# Shaping a nanobody against a bacterial helix-turn-helix protein

The target is a bacterial protein containing a helix-turn-helix domain. Its site combines a proline-rich loop near the N-terminus with helical surfaces bearing aromatic, aliphatic and acidic side chains.

Target sequence: MAGFSNYPIPPALLTSPQASDYCGFSHRTFENWRLRGGGPPFCKLGGAVRYRLADLDRWIEDNLRESTSSDGEN

Starting nanobody: QVQLVESGGGLVQPGRSLRLSCAASGYTGRVYSGAWYRQAPGKQRELVASINAFGETDYADSVKGRFTISRDNGKNTVYLQMNSLKPEDTAVYYCNVGGNDYWGQGTQVTVSS

Predicted structure:
Amino acid sequence: MAGFSNYPIPPALLTSPQASDYCGFSHRTFENWRLRGGGPPFCKLGGAVRYRLADLDRWIEDNLRESTSSDGEN
Amino acid sequence: QVQLVESGGGLVQPGRSLRLSCAASGYTGRVYSGAWYRQAPGKQRELVASINAFGETDYADSVKGRFTISRDNGKNTVYLQMNSLKPEDTAVYYCNVGGNDYWGQGTQVTVSS
């Protein structure tokens, strides 16, 4: 369980399960986005995938504001 | 410490409406996603409604068309609008936000003549 149950502030760097839970998507959805594109930015630290909380917030806000871009949505 | 407070429950007649609220305190992340569960006596807790960060919703078949989940962007609150209530909706309702493991005490909804 990679949730935030024992810490009131989400960490600045989240694992993939933590990031998916924060955004309300399945863990598999985030995995698929990493493999095929289309998800939030991530980085690799020593081979481990991490998401910055600020990047997640920005990605969500951008998608809500723009209501889906031209990239494959007809 | 994160605390979730469910409110808005009560005793109502069939066909009436209630609006449940779930307020998160001590949580400094944004509340983008949330879910409502319910548990009737002697039954397992079941997912009733969920909303993700993009506002996409999903509902249990038994409540589809009658219940609406929403959230208040920029505030730490998730809502469940329950219309056309039936006796089988009687349960304790629990919320969850951001996928964390915190659970509140729940709010009792009783639909009875």

All structures, and all verdicts on whether binding rises, falls or holds, are computed rather than measured. Numbering runs sequentially along each chain and follows no antibody scheme. Each step makes substitutions in the baseline, the best binder so far.

## The helical face and its edges

What do R30K, A53V, G99S and N100R do together? Binder Arg30 forms a salt bridge with target Glu61 and a backbone hydrogen bond to Tyr22. Binder Ala53 nestles against target Cys23 and Ile60, while binder Gly99 and Asn100 graze target Asp21 and Phe4, respectively.

The variant is predicted to bind worse and has no reliable placement, so the start remains the baseline. Branched valine may crowd the alanine's space, though its effect is not isolated.

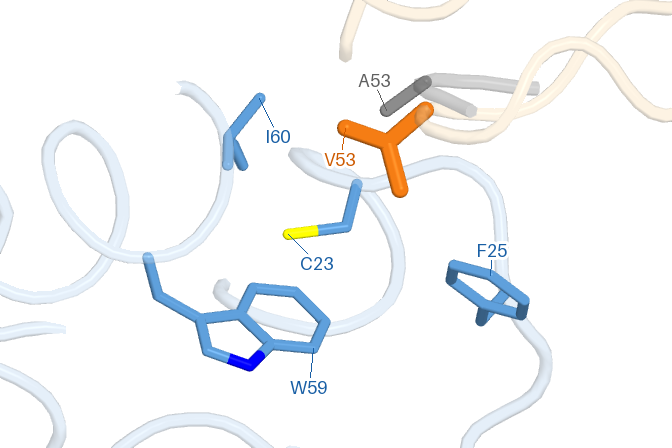
A53V, with the old side chain gray, the new one orange, and target Cys23, Phe25, Trp59 and Ile60 blue. Dashes in these pictures mark polar contacts in a single prediction; the text counts only contacts that most of the models share.

How do T28E and G55F fare? In CDR1, Thr28 touches target Ile9 and shares a backbone hydrogen bond with Pro8. In CDR2, Gly55 has no lasting partner.

Predicted affinity is far higher, and both substitutions enter the baseline. Binder Glu28 keeps the Ile9 contact but loses the hydrogen bond, while Phe55 reaches target Leu64. Burying this aromatic ring against a leucine is the likelier source of the gain.

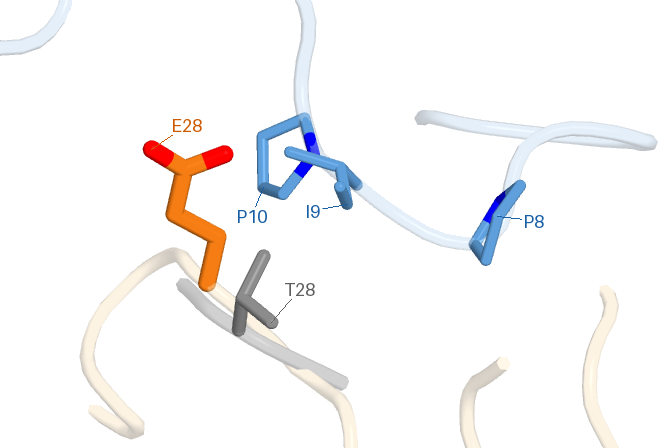
T28E beside target Pro8, Ile9 and Pro10.

What follows from Y27F, S33G, F54W and D101Y? Binder Tyr27 rests on target Pro10, and binder Ser33 hydrogen-bonds to the target backbone at Asp21 and Tyr22. Binder Phe54 lies among target Phe25, Trp59, Ile60 and Asn63, while binder Asp101 has no steady contact.

The design comes out far behind in the prediction, with no trustworthy pose. Glycine removes a bonding hydroxyl, and tryptophan may be too large for the phenylalanine's niche.

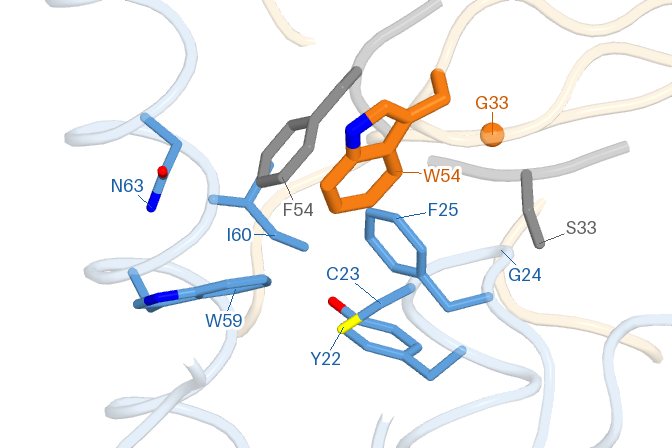
F54W and S33G with target Tyr22, Phe25, Trp59 and Ile60.

## Between the acidic patch and the N-terminal loop

What happens with Y32K and G98V? Binder Tyr32 lies against target Tyr22, Asp57 and Ile60 and hydrogen-bonds to Glu61. In CDR3, Gly98 only brushes target Asp21 and Tyr22.

This pair is predicted to bind more weakly. Binder Val98 reaches target Tyr7, and the framework gains contacts with target Tyr7 and Phe4. Binder Lys32 keeps target Tyr22 and Ile60 but engages neither acid, a loss that may outweigh those gains. Opposite charge alone does not guarantee a salt bridge.

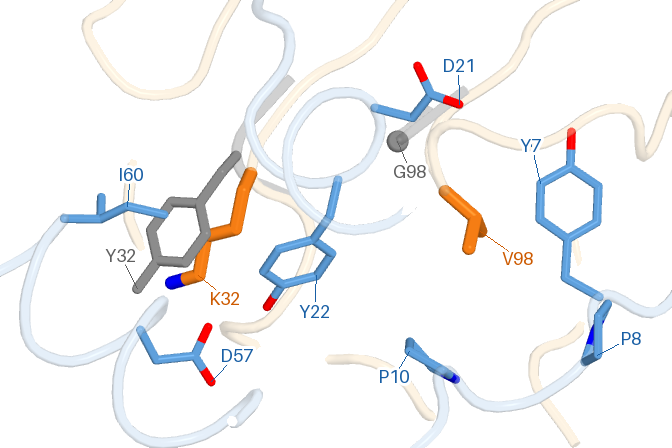
Y32K and G98V with target Tyr7, Tyr22, Asp57 and Ile60.

What about A53F and G98K? Binder Ala53 shares a backbone hydrogen bond with target Cys23, while binder Gly98 skims target Asp21 and Tyr22.

Predicted affinity is far lower, and the binding mode is uncertain. With the backbones so close, position 53 probably lacks room for a ring.

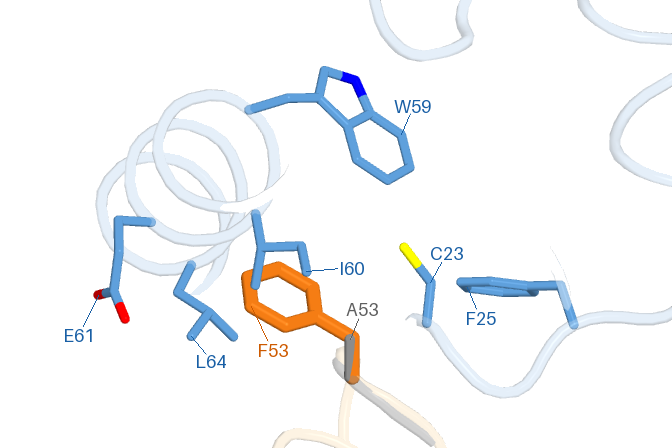
A53F laid onto the earlier pose, near target Cys23, Phe25 and Ile60.

Where do E28T, Y32R, G98L and D101L lead? Binder Glu28 touches target Ile9, and binder Tyr32 spans target Tyr22, Asp57, Ile60 and Glu61. Binder Gly98 makes only glancing contact, and Asp101 none that lasts.

The design is predicted to bind better, and all four substitutions join the baseline. Binder Arg32 keeps the tyrosine's packing and forms salt bridges with target Asp57 and Glu61. Binder Leu98 settles against target Tyr7, Ile9 and Pro10, and binder Val2, Leu4 and Val97 also engage that tyrosine. Binder Thr28 and Leu101 have no steady partners, so charge pairing and nonpolar burial probably share the credit.

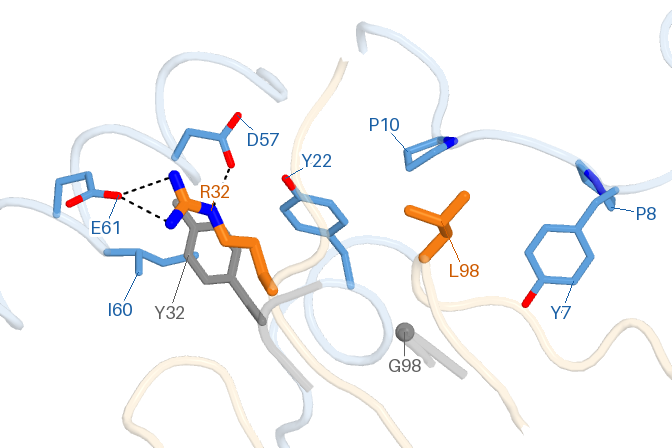
Y32R and G98L with target Tyr7, Pro10, Asp57 and Glu61.

How do L98V and N100D compare? Binder Leu98 covers target Tyr7, Ile9 and Pro10, and binder Asn100 touches target Tyr7 and hydrogen-bonds to the Pro8 backbone.

The variant comes out behind in the prediction. The pose shifts, binder Val98 meets target Phe4, and binder Val2 lets go of target Tyr7. Binder Asp100 lands near target Asp21, so both repulsion and valine's shorter reach may contribute.

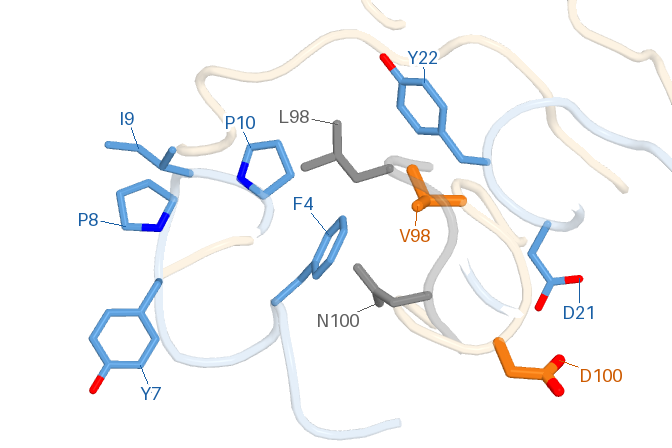
L98V and N100D with target Phe4, Tyr7 and Asp21.

What is the effect of F55G and L98G? Binder Phe55 leans on target Leu64, and binder Leu98 on the target's N-terminal loop.

Binding is predicted to be far weaker, and no dependable pose emerges. Restoring both glycines likely removes a hydrophobic anchor from each side of the site.

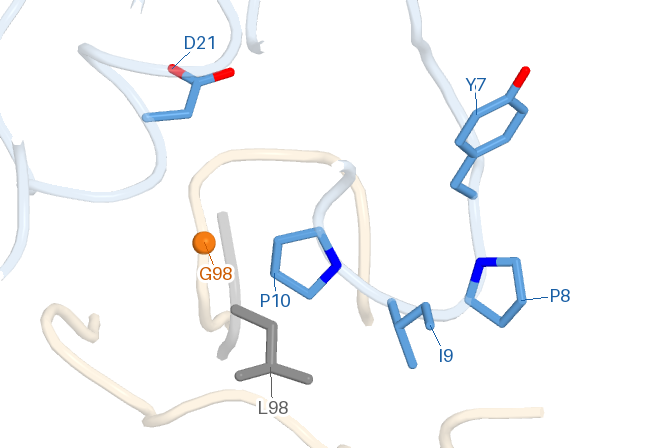
L98G beside target Tyr7, Ile9 and Pro10.

## The central turn and its flanks

What comes of S33G and N52D? Binder Ser33 bonds to the backbone of target Asp21 and Tyr22, and binder Asn52 rests against target Gly24 and Phe25.

Predicted affinity falls sharply, leaving the placement unresolved. Losing the hydroxyl and bringing a charge against an uncharged turn could both be costly.

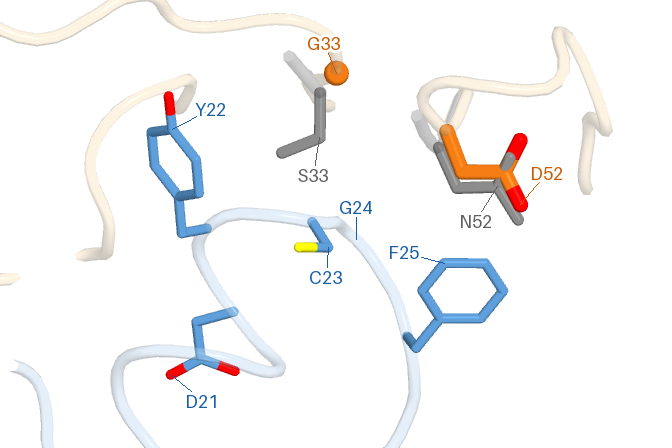
N52D and S33G laid onto the earlier pose, along target Asp21 through Phe25.

How does the binder respond to Y27N, N96W, V97F and L98W? Its Tyr27 and Leu98 both touch target Ile9 and Pro10. Its Asn96 grazes target Tyr7, which its Val97 holds through a backbone hydrogen bond.

It is predicted to bind far worse. In a shifted pose, binder Asn27 retains only target Ile9, binder Trp96 and Phe97 find no steady partner, and binder Trp98 moves to target Asp21. The enlarged CDR3 may no longer fit against the loop.

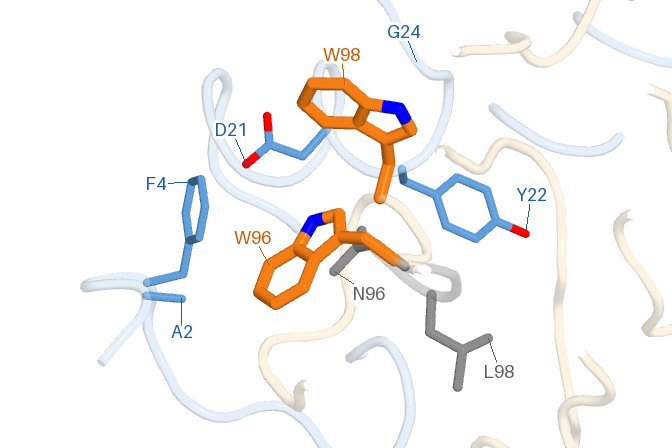
L98W and N96W near target Phe4, Asp21 and Tyr22, with the old binder laid onto the new pose.

What do A53Y and E56F bring? Binder Ala53 sits against target Cys23 and Ile60, whereas binder Glu56 scarcely reaches target Phe25.

The pair comes out far behind in the prediction, without a credible pose. Valine, phenylalanine and tyrosine at position 53 all appear in losing designs, which suggests a size limit.

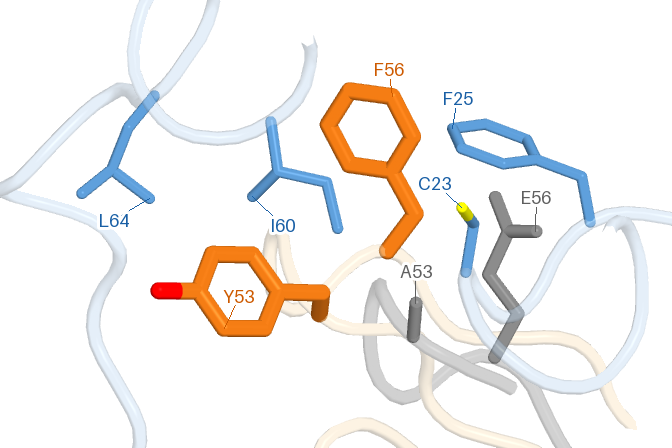
A53Y and E56F with target Cys23, Phe25, Ile60 and Leu64.

What changes with R32Y, S33G, L98F and G99S? Binder Arg32 pairs with both acids of the target's patch, Ser33 bonds to the target backbone, and Leu98 covers the N-terminal loop. Binder Gly99 brushes target Asp21 and Tyr22.

Predicted affinity is much lower, and the pose moves. Binder Tyr32 offers a hydrogen bond to target Asp57 in place of the salt bridges, and binder Gly33 makes only faint contact. Binder Phe98 leaves the loop and, with Ser99, ends up by target Asp21. Several anchors seem to weaken together.

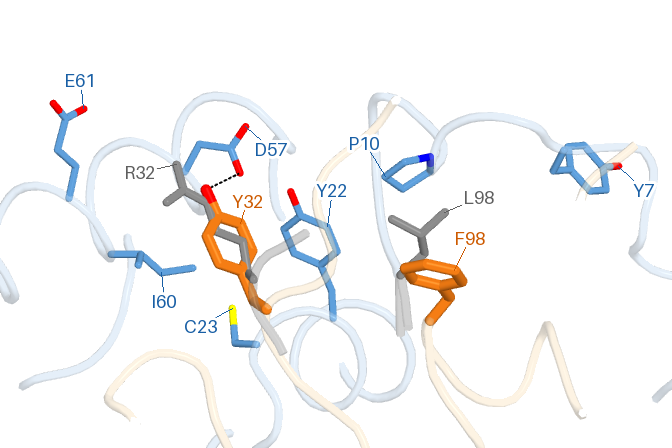
R32Y and L98F with target Tyr7, Tyr22, Asp57 and Glu61.

How do S33G, N52S, E56N and L98I turn out? Binder Ser33 and Asn52 line the target's central turn, binder Glu56 grazes target Phe25, and binder Leu98 contacts the loop.

The design is predicted to bind much more weakly and cannot be placed reliably. No contacts explain this, but the missing serine hydroxyl is a recurring suspect.

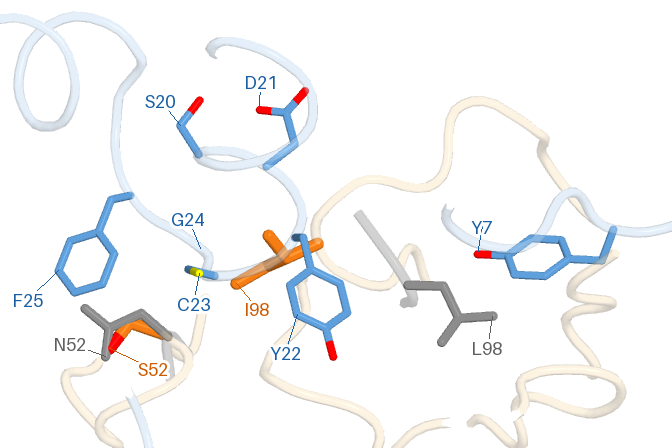
L98I and N52S laid onto the earlier pose, near target Tyr7, Gly24 and Phe25.

## The acidic patch and surrounding contacts

What results from R32I, G99S, N100D and Y102P? Binder Arg32 bridges target Asp57 and Glu61, binder Gly99 skims target Asp21, and binder Asn100 and Tyr102 engage target Tyr7 and Pro8.

Predicted binding is far worse. The pose shifts, leaving binder Ile32 with only target Tyr22, while binder Asp100 and Pro102 drift to target Gly3 and Ser5. A new hydrogen bond from binder Ser99 to target Asp21 apparently cannot offset the losses.

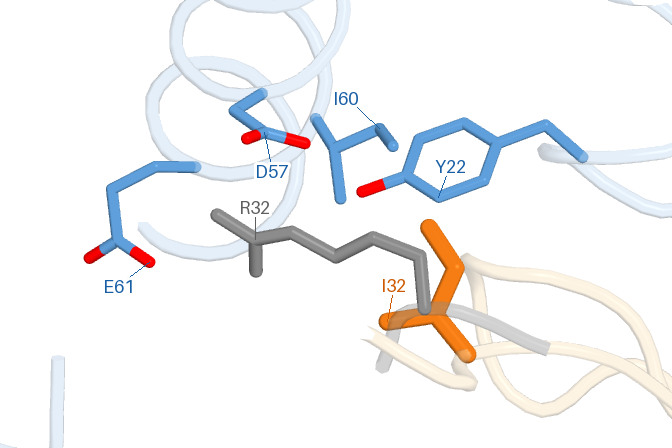
R32I with target Tyr22, Asp57, Ile60 and Glu61.

Where do R32G, F54L, V97P and L98T leave the design? Binder Arg32 holds the acidic patch, Phe54 fills the niche beside target Trp59, and binder Val97 and Leu98 contact target Tyr7.

It comes out far behind in the prediction. In the altered pose, binder Gly32 hardly touches anything, Leu54 misses the target's tryptophan, and Thr98 has no stable partner. Binder Pro97 still meets target Tyr7 but loses the hydrogen bond, possibly because proline lacks a backbone NH.

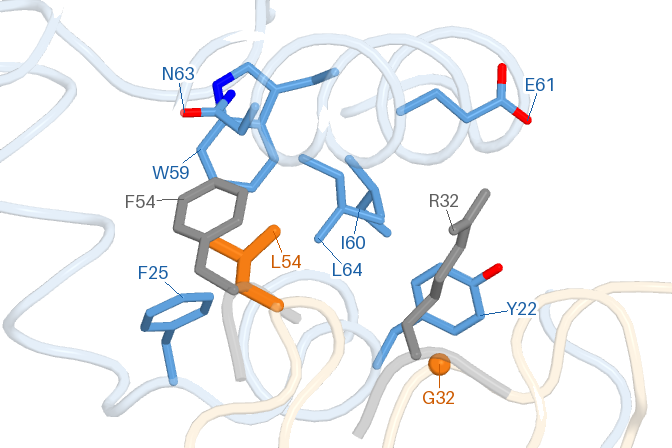
F54L and R32G with target Phe25, Trp59, Ile60 and Glu61.

What of R32A, N52I, A53F and V97L? Binder Arg32 pairs with the acids, Asn52 and Ala53 hug the central turn, and Val97 bonds to target Tyr7.

Predicted affinity is far lower, with no settled pose. Lost salt bridges and crowding at position 53 are plausible causes.

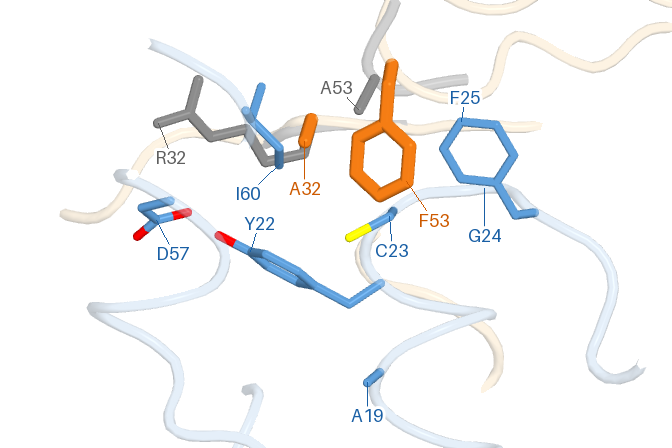
R32A and A53F laid onto the earlier pose, near target Cys23, Asp57 and Ile60.

How do Y27K and S33N behave? Binder Tyr27 covers target Ile9 and Pro10, and binder Ser33 bonds to the backbone of target Asp21 and Tyr22.

The variant is predicted to bind far more weakly. Binder Asn33 preserves those bonds and adds target Gly24, but binder Lys27 has no steady contact. The pose shifts, and binder Arg32 no longer lies against target Asp57. Either losing the ring or enlarging the serine could drive the movement.

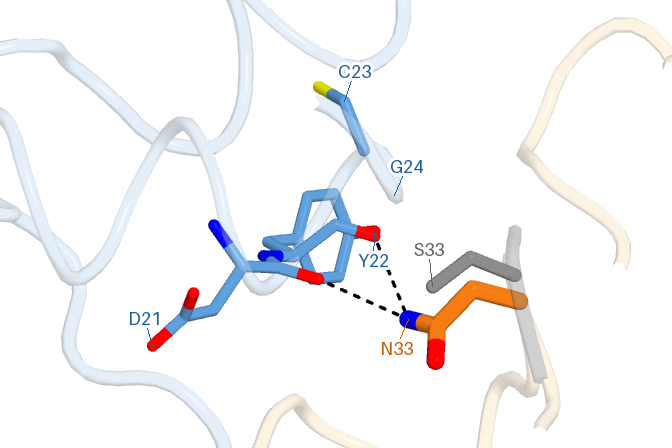
S33N beside target Asp21, Tyr22, Cys23 and Gly24.

What do R32L, S33R, F54Y and G99V produce? Binder Arg32 holds the acids, Ser33 the target backbone, and Phe54 the hydrophobic niche, while Gly99 grazes target Asp21 and Tyr22.

The design trails far behind in the prediction and lacks a convincing pose. Leucine cannot form salt bridges, and arginine may overfill the serine's space.

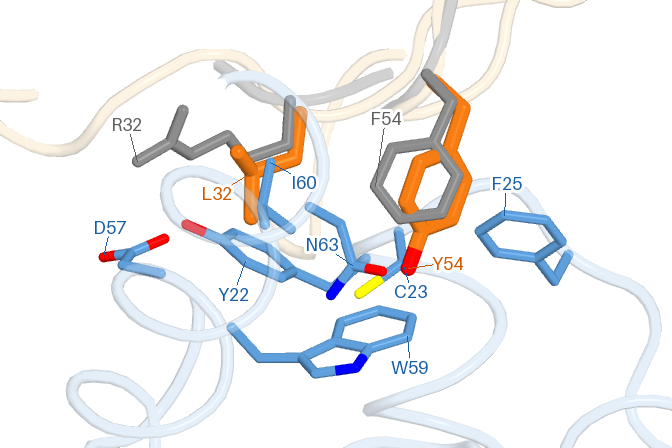
R32L and F54Y laid onto the earlier pose, near target Phe25, Asp57 and Trp59.

What happens under N52L, L98S, G99L and Y102D? Binder Asn52 touches target Gly24 and Phe25, binder Gly99 brushes target Asp21, and binder Leu98 and Tyr102 lie against the N-terminal loop.

Predicted affinity is much lower, and the placement is uncertain. Small polar residues at positions 98 and 102 probably match the loop's nonpolar surface poorly.

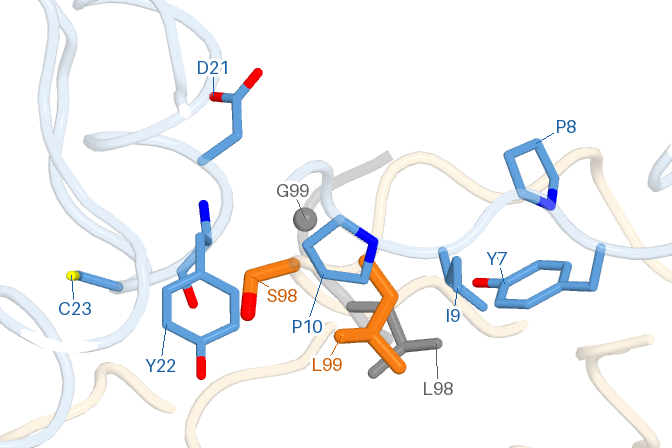
L98S and G99L laid onto the earlier pose, near target Tyr7, Pro10 and Tyr22.

## The whole interface

The best design is the baseline from the sixth step, predicted to bind far more tightly than the start through a confidently modelled interface. It carries Y32R, G55F, G98L and D101L, with position 28 back to threonine.

Final nanobody: QVQLVESGGGLVQPGRSLRLSCAASGYTGRVRSGAWYRQAPGKQRELVASINAFFETDYADSVKGRFTISRDNGKNTVYLQMNSLKPEDTAVYYCNVLGNLYWGQGTQVTVSS

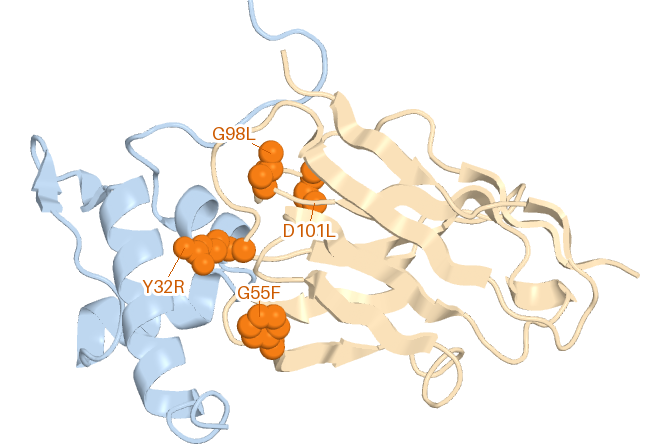
The final complex, with the target pale blue, the binder pale orange and side chains that differ from the start as orange spheres.

On the helical face, the predictions favor arginine at binder position 32, reaching target Asp57 and Glu61. They also favor phenylalanines at 54 and 55 against the surface formed by target Phe25, Trp59, Ile60 and Leu64. At the central turn they favor compact binder residues: Ser33 for hydrogen bonds to the target backbone, neutral Asn52 and small Ala53. Along the target's loop from Tyr7 to Pro10, they favor binder Leu98 with aromatic Tyr27 and Tyr102, supported by hydrogen bonds from Val2, Val97 and Asn100.

The predictions disfavor bulk at binder position 53, glycine at 33, aspartate at 100 and replacement of Arg32 or Leu98. Because every step combines substitutions, these preferences are inferred from recurring patterns.